Biochemist: What is the target, and where does the antibody sit?

Structural biologist: It is a RelE/ParE family toxin from a type II toxin-antitoxin system of Methanoregula. The site spans its N-terminal loop and nearby helices. The structures are models, so every binding effect is a prediction rather than a measurement.

Biochemist: The target sequence is: MDIVGFKTPELQAICESEREANRKLGAPCAKKLRTRLSEIQAAPFATNLPAGNPHELKRERAGEYSLSLVGLVRLTFVPANSPVPTKDGRIDWSKVNKVTIEYIGNYHDY

The starting Fv, numbered sequentially along each chain, is: VH: EVQLVESGGGLVQPGGSLRLSCAASGLTLSDNAMRWVRQAPGKGLEWVSLILPDGKTYYADSVKGRFIISRHNSKNILYLQMNSLRAEDTAVYFCARPFMLHILDVWGQGTAVTVSA VL: DIQLTQSPSFLSASVGDRVTITCRASQGIGYRLAWYQQKPGRAPKLLIYAASILRSGVPSRFSGSGSGTVFTLTISSLQPEDFATYYCQQYYSDPYTFGQGTKLEIK

The predicted pose of the binder on its target:
Amino acid sequence: MDIVGFKTPELQAICESEREANRKLGAPCAKKLRTRLSEIQAAPFATNLPAGNPHELKRERAGEYSLSLVGLVRLTFVPANSPVPTKDGRIDWSKVNKVTIEYIGNYHDY
Amino acid sequence: EVQLVESGGGLVQPGGSLRLSCAASGLTLSDNAMRWVRQAPGKGLEWVSLILPDGKTYYADSVKGRFIISRHNSKNILYLQMNSLRAEDTAVYFCARPFMLHILDVWGQGTAVTVSA
Amino acid sequence: DIQLTQSPSFLSASVGDRVTITCRASQGIGYRLAWYQQKPGRAPKLLIYAASILRSGVPSRFSGSGSGTVFTLTISSLQPEDFATYYCQQYYSDPYTFGQGTKLEIK
């Protein structure tokens, strides 16, 4: 899939810089982030992601797709296809091949 | 801070050999897809070789069978063994690593190799 | 291998000018194109990746566009430090090939 954007400049800096990723996330989590970004770029579609318990989020984070990093820390992304692929009024993740990185953190601790 | 420093370049006769080194600091080579890229005088950039974190290696057709990429994990040094050197191998050689596995962001200063009689 | 062809190969311009450099790929590469700036005796510097994402810390006068086979780098108002050679690179499939370069010189 093509990563075509980031939600915020801070998130972009974390994904671009090993130093920034290490500083913000710690070394084990930063290493996992690099692995997940590589897997995203290698997979043809979101449903082809090989690891990290890939799944669609619900409720307040509906429309995001989640990958595990370390512990409870997650990486999420949203579709960037134009138009966004849908089936039965829902995002068709089997046809999502362009993404914007949306969030890195623990969304379980609201 | 991440730094890559190449060394081992020089003047060599055709058919000769050289080993280039790339000393890394601020990163672990075995966690990265490390690459060698070269630039002939007055010419563009040309990829040469790649070593993946798992140790798999890849080469440009122009150097395959003559060049060997390797690394020493405890010393954190990347190597390029260049054998059966030809005049067309004359270039500045850079080591580089990606920040998103595929996009080269960190480059060394380069080391010059001249192959002439 | 995927061939990248830049146009023009050479460009003469003045400070304050708007310039555009084109990169054409021999096959579709989606958005997997990067732009580098290189000054004499220096290593290349990454400017743009994913065709249009500006690397953190790169001035906003640089922009990129395109997808598939045709891509452009634009500098909206040239500064003295922008006179350099510019390369496109595809990272769609190995080997990651480069364009032949575009030399941008002061007029």

Do heavy P98S, F99N and M100F disrupt association with the target?

Structural biologist: No, predicted association is about the same. In CDR-H3, Phe100 keeps methionine's backbone hydrogen bond to target Gln41 and adds packing, including on Leu37. But Asn99 gives up phenylalanine's packing on target Glu16, and Ser98 makes no stable contact. Gains and losses may cancel. The starting design remains our template, the best so far.

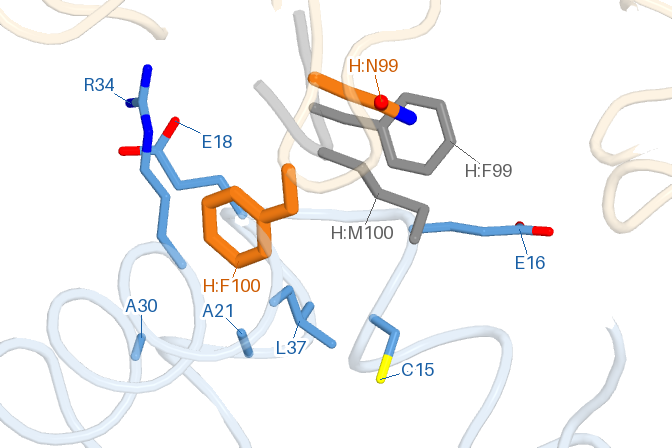
Heavy M100F and F99N near target Glu16, Arg34 and Leu37, with old side chains gray, new ones orange and target residues blue. In every panel, a dashed line is a polar contact in that particular model; a bond that most other predictions lack is treated as absent in the text.

Biochemist: Tell me if heavy L27K with light I53T and R55Y compromises binding.

Structural biologist: Yes, predicted binding is compromised. In the template, heavy Leu27 grazes target Glu18, while in CDR-L2, Ile53 packs against target Val4 and Phe6 and Arg55 forms a salt bridge with Glu16. The variant has no reliable pose, so losing that packing or charge pairing is only a possible cause.

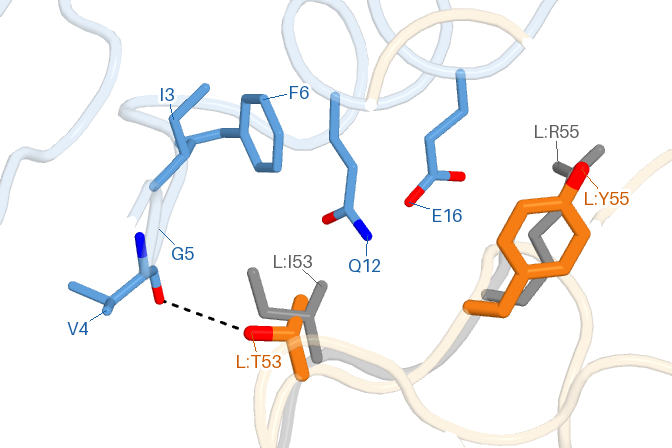
Light I53T and R55Y near target Val4, Phe6 and Glu16.

Biochemist: What happens to affinity with heavy L27D and light R32L?

Structural biologist: Predicted affinity falls sharply. Arg32, in CDR-L1, forms a salt bridge with target Asp2 and hydrogen bonds to the Met1 and Gln41 backbones. Leucine's side chain can do neither, and Asp27 could repel target Glu18. Without a dependable pose, both explanations are tentative.

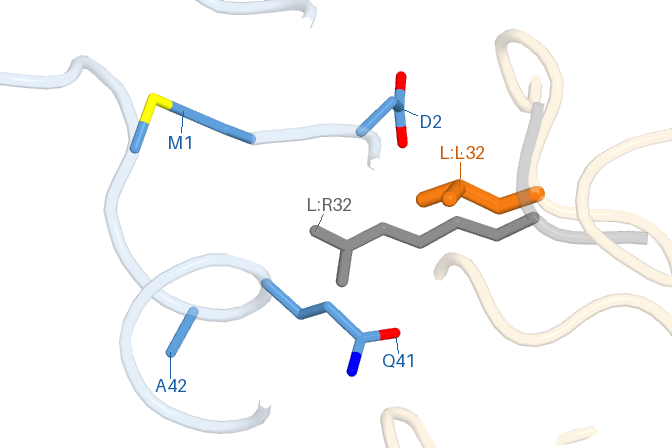
Light R32L, overlaid on the template's pose, near target Met1, Asp2 and Gln41.

Biochemist: Light I53T alone: good idea or bad idea for binding?

Structural biologist: Bad idea by the prediction; binding drops. The pose is uncertain, but smaller, more polar threonine probably covers hydrophobic target Val4 and Phe6 less well than isoleucine.

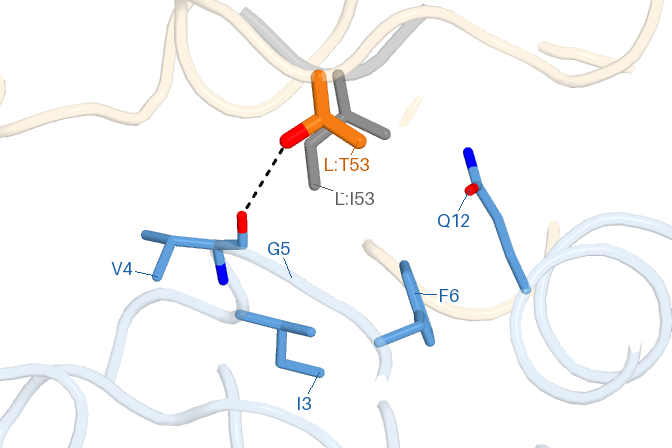
Light I53T near target Val4 and Phe6.

Biochemist: Is the interaction likely to be reinforced by heavy L27Y and F99I with light Y31L?

Structural biologist: Yes, it is predicted to be reinforced. Tyr27 packs against target Glu18, which leucine only brushed, and Ile99 preserves the packing on Glu16. Light Leu31 keeps target Asp2 but loses tyrosine's contacts with Val4 and Lys98. No single mutation can take the credit, and all three enter the template.

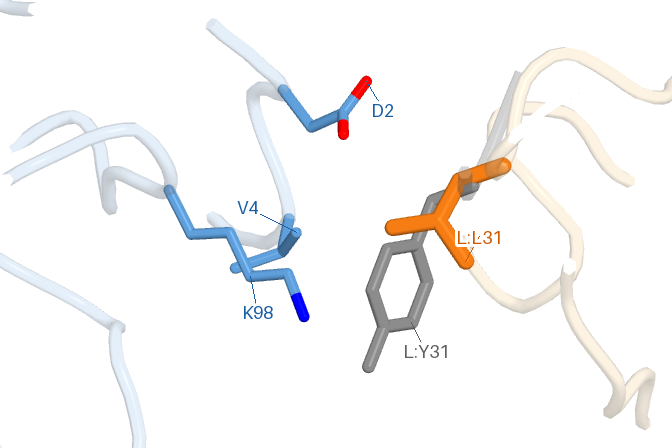
Light Y31L near target Asp2, Val4 and Lys98.

Biochemist: How does heavy Y27K with light L54N fare against that template?

Structural biologist: It fares better in the prediction. Lys27 gives up the Glu18 packing, and Asn54 keeps leucine's backbone hydrogen bond to target Gln12, so the mutated residues' contacts don't explain it. Elsewhere, heavy Glu1 gains a hydrogen bond to target Ser17, heavy Asp31 a salt bridge with Arg34, and light Arg55 packing on Glu16. Both mutations are carried forward.

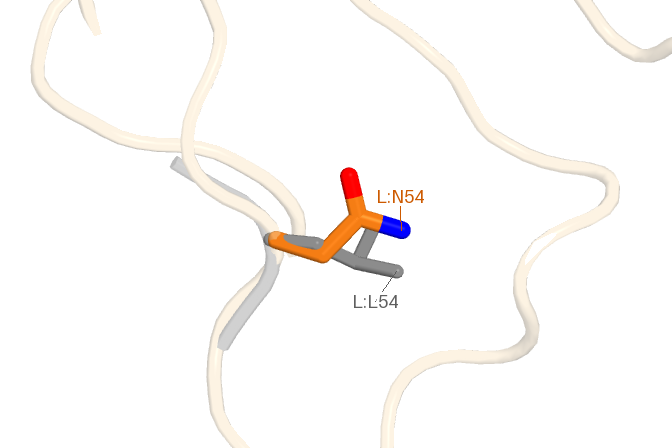
Light L54N, with no target residue close enough to be drawn.

Biochemist: Do light Y49F, N54H and S56K disrupt association?

Structural biologist: Yes, predicted association is severely disrupted, and no trustworthy pose emerges. Framework Tyr49 and CDR-L2 Ser56 both hydrogen bond to target Glu16. Phenylalanine and lysine lack their hydroxyls, which may leave that carboxylate poorly satisfied. Any effect of His54 on the Gln12 contact is unknown.

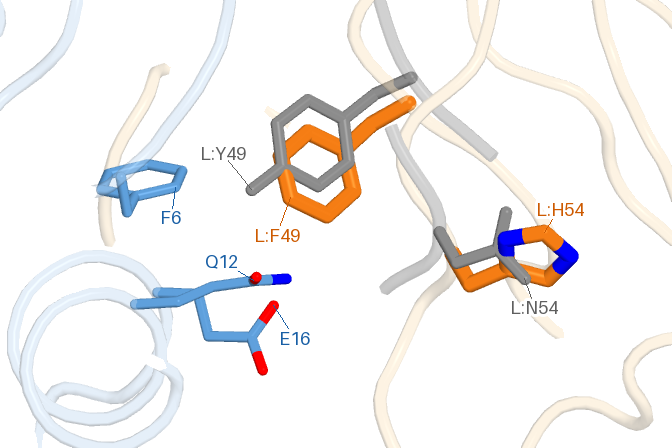
Light Y49F and N54H near target Phe6, Gln12 and Glu16.

Biochemist: Tell me if heavy D105H compromises binding.

Structural biologist: It doesn't; it strengthens predicted binding and joins the template. Either residue at this CDR-H3 position only skims target Glu16, so removing a negative charge nearby may help. Heavy Asn32 and the Pro98 backbone gain hydrogen bonds to target Arg34, which loses its salt bridge with heavy Asp31. Heavy Met100 leaves target Leu37, and light Arg55 stops packing on Glu16.

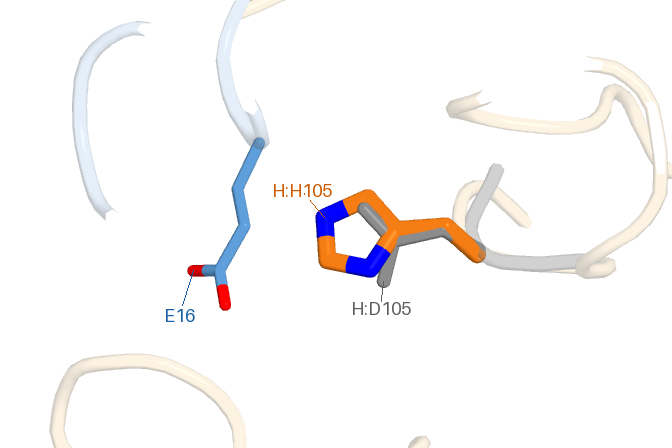
Heavy D105H near target Glu16.

Biochemist: What happens to affinity with heavy H102N and light R32Q?

Structural biologist: Predicted affinity falls steeply. Asn102 gains hydrogen bonds to target Ser38 and Gln41, where histidine made little contact. But neutral Gln32 hardly reaches target Asp2, losing arginine's salt bridge and backbone hydrogen bonds, and heavy Pro98 releases Arg34. Those losses probably outweigh the gains.

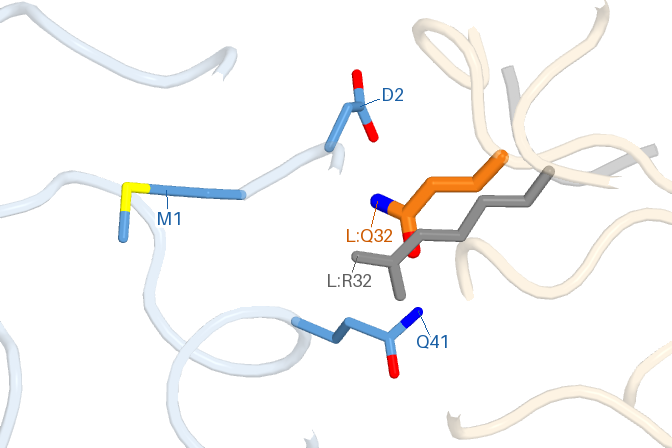
Light R32Q near target Met1, Asp2 and Gln41.

Biochemist: Heavy D31S with M100V: good or bad for binding?

Structural biologist: Bad; predicted binding drops. Ser31, in CDR-H1, loses a marginal contact with target Lys31, while Val100 extends methionine's packing on Cys15 to Glu16 and Ser17. However, heavy Asn32 and Pro98 both lose their hydrogen bonds to target Arg34, which may matter more.

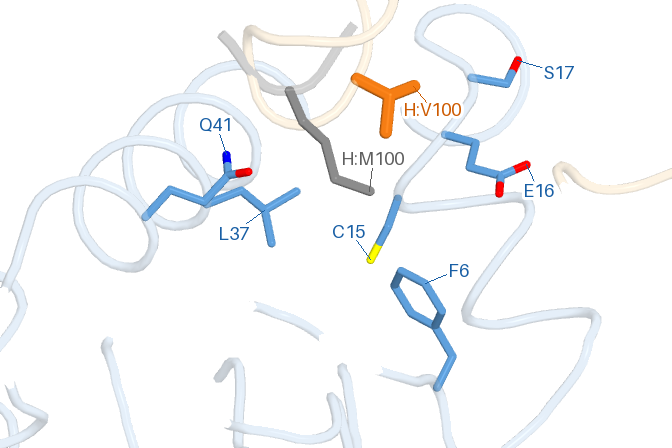
Heavy M100V near target Cys15, Glu16 and Ser17.

Biochemist: Is the interaction likely to be reinforced by light Y49Q?

Structural biologist: No, it is predicted to be badly undermined. Tyrosine both packs against target Glu16 and hydrogen bonds to it. Glutamine can donate hydrogen bonds but presumably lacks the reach and flat surface, though the pose is too uncertain to tell.

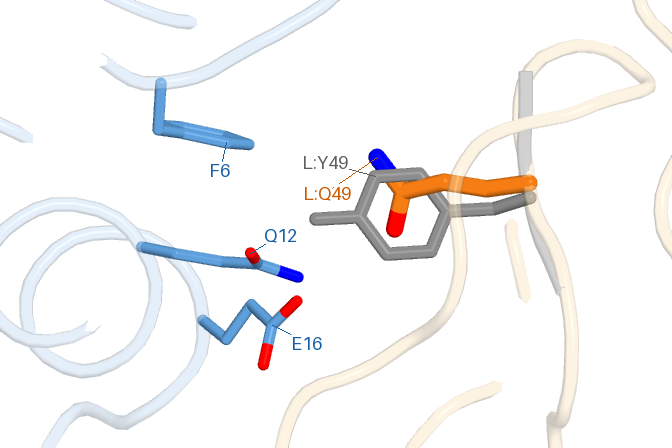
Light Y49Q, overlaid on the template's pose, near target Phe6, Gln12 and Glu16.

Biochemist: How does heavy K27E and D31E with light S56R compare with the template?

Structural biologist: It is predicted to fare worse. Glu31 gains a salt bridge with target Lys31, but Glu27 puts negative charge beside Glu18. Arg56 packs on target Ala13 and keeps the backbone hydrogen bond to Glu16, yet loses the one from serine's hydroxyl. Heavy Pro98 also releases Arg34. Any of these drawbacks could contribute.

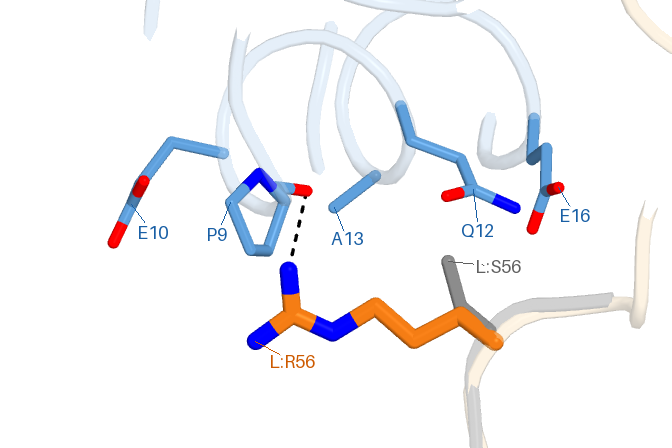
Light S56R near target Ala13 and Glu16.

Biochemist: Do heavy K27E and light L31E and R32H disrupt association?

Structural biologist: Yes, greatly, in the prediction. Glu27 pairs with target Arg34 but sits near Glu18. Light Glu31 trades leucine's packing for a salt bridge with target Lys98, but approaches Asp2. His32 hydrogen bonds to Asp2 without arginine's salt bridge or backbone contacts, and light Ile53 leaves Phe6. The new salt bridges apparently cannot offset the repulsions and losses.

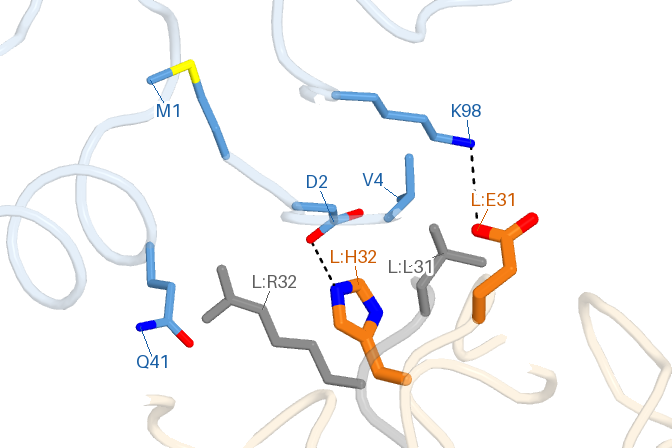
Light R32H and L31E near target Asp2, Gln41 and Lys98.

Biochemist: Tell me if heavy R97D and I99F with light Y49R compromise binding.

Structural biologist: Yes, predicted binding is severely compromised, with no credible pose. Asp97 reverses the charge that pairs with target Glu18, and Arg49 removes the tyrosine at Glu16. Phe99 seems a less likely cause, since it packs on Glu16 in the starting design.

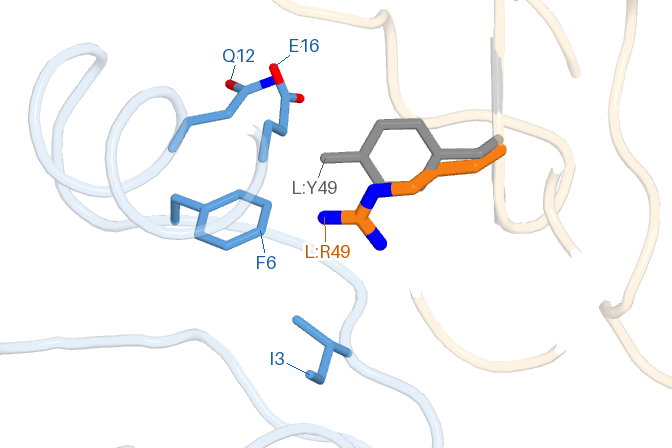
Light Y49R, overlaid on the template's pose, near target Phe6 and Glu16.

Biochemist: What happens to affinity with heavy L101N and light I53Q?

Structural biologist: Predicted affinity falls a long way. Leu101, in CDR-H3, packs against target Ser38, and Ile53 against Val4 and Phe6. Polar amides may suit these spots poorly, but there is no reliable pose to confirm it.

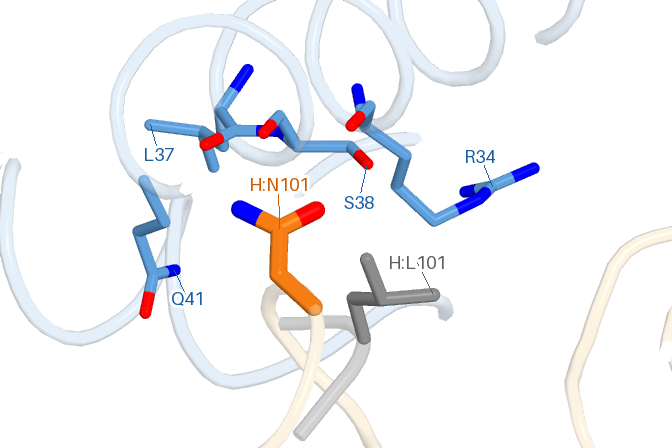
Heavy L101N near target Leu37, Ser38 and Gln41.

Biochemist: Which design is best overall?

Structural biologist: The one that differs from the start by heavy L27K, F99I and D105H and light Y31L and L54N. Its predicted binding is far better, and its interface is modelled with confidence.

Its sequence is: VH: EVQLVESGGGLVQPGGSLRLSCAASGKTLSDNAMRWVRQAPGKGLEWVSLILPDGKTYYADSVKGRFIISRHNSKNILYLQMNSLRAEDTAVYFCARPIMLHILHVWGQGTAVTVSA VL: DIQLTQSPSFLSASVGDRVTITCRASQGIGLRLAWYQQKPGRAPKLLIYAASINRSGVPSRFSGSGSGTVFTLTISSLQPEDFATYYCQQYYSDPYTFGQGTKLEIK

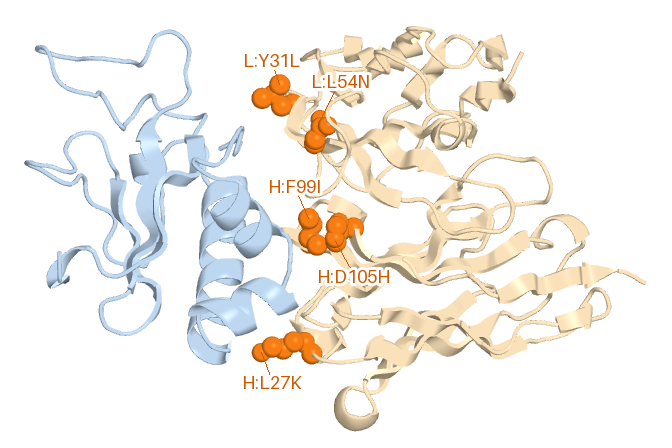
The final complex, with the target pale blue, the binder pale orange and side chains that differ from the start as orange spheres.

Biochemist: So what does this target want from a binder?

Structural biologist: The predictions favor hydroxyls around target Glu16, from light Tyr49 and Ser56, with heavy Ile99 packing alongside. They favor arginines at light 32, for target Asp2 and nearby backbone, and at heavy 97, for Glu18. Light Ile53 supplies hydrophobic cover for target Val4 and Phe6, heavy Leu101 packs on Ser38, and heavy Asn32 and the Pro98 backbone hold Arg34.

Single mutations support light Tyr49, light Ile53 and histidine over aspartate at heavy 105; the rest is inferred from contacts and combined changes. Avoid acidic side chains near target Asp2, Glu16 and Glu18, polar replacements at light 53, and new contacts made at the expense of these anchors.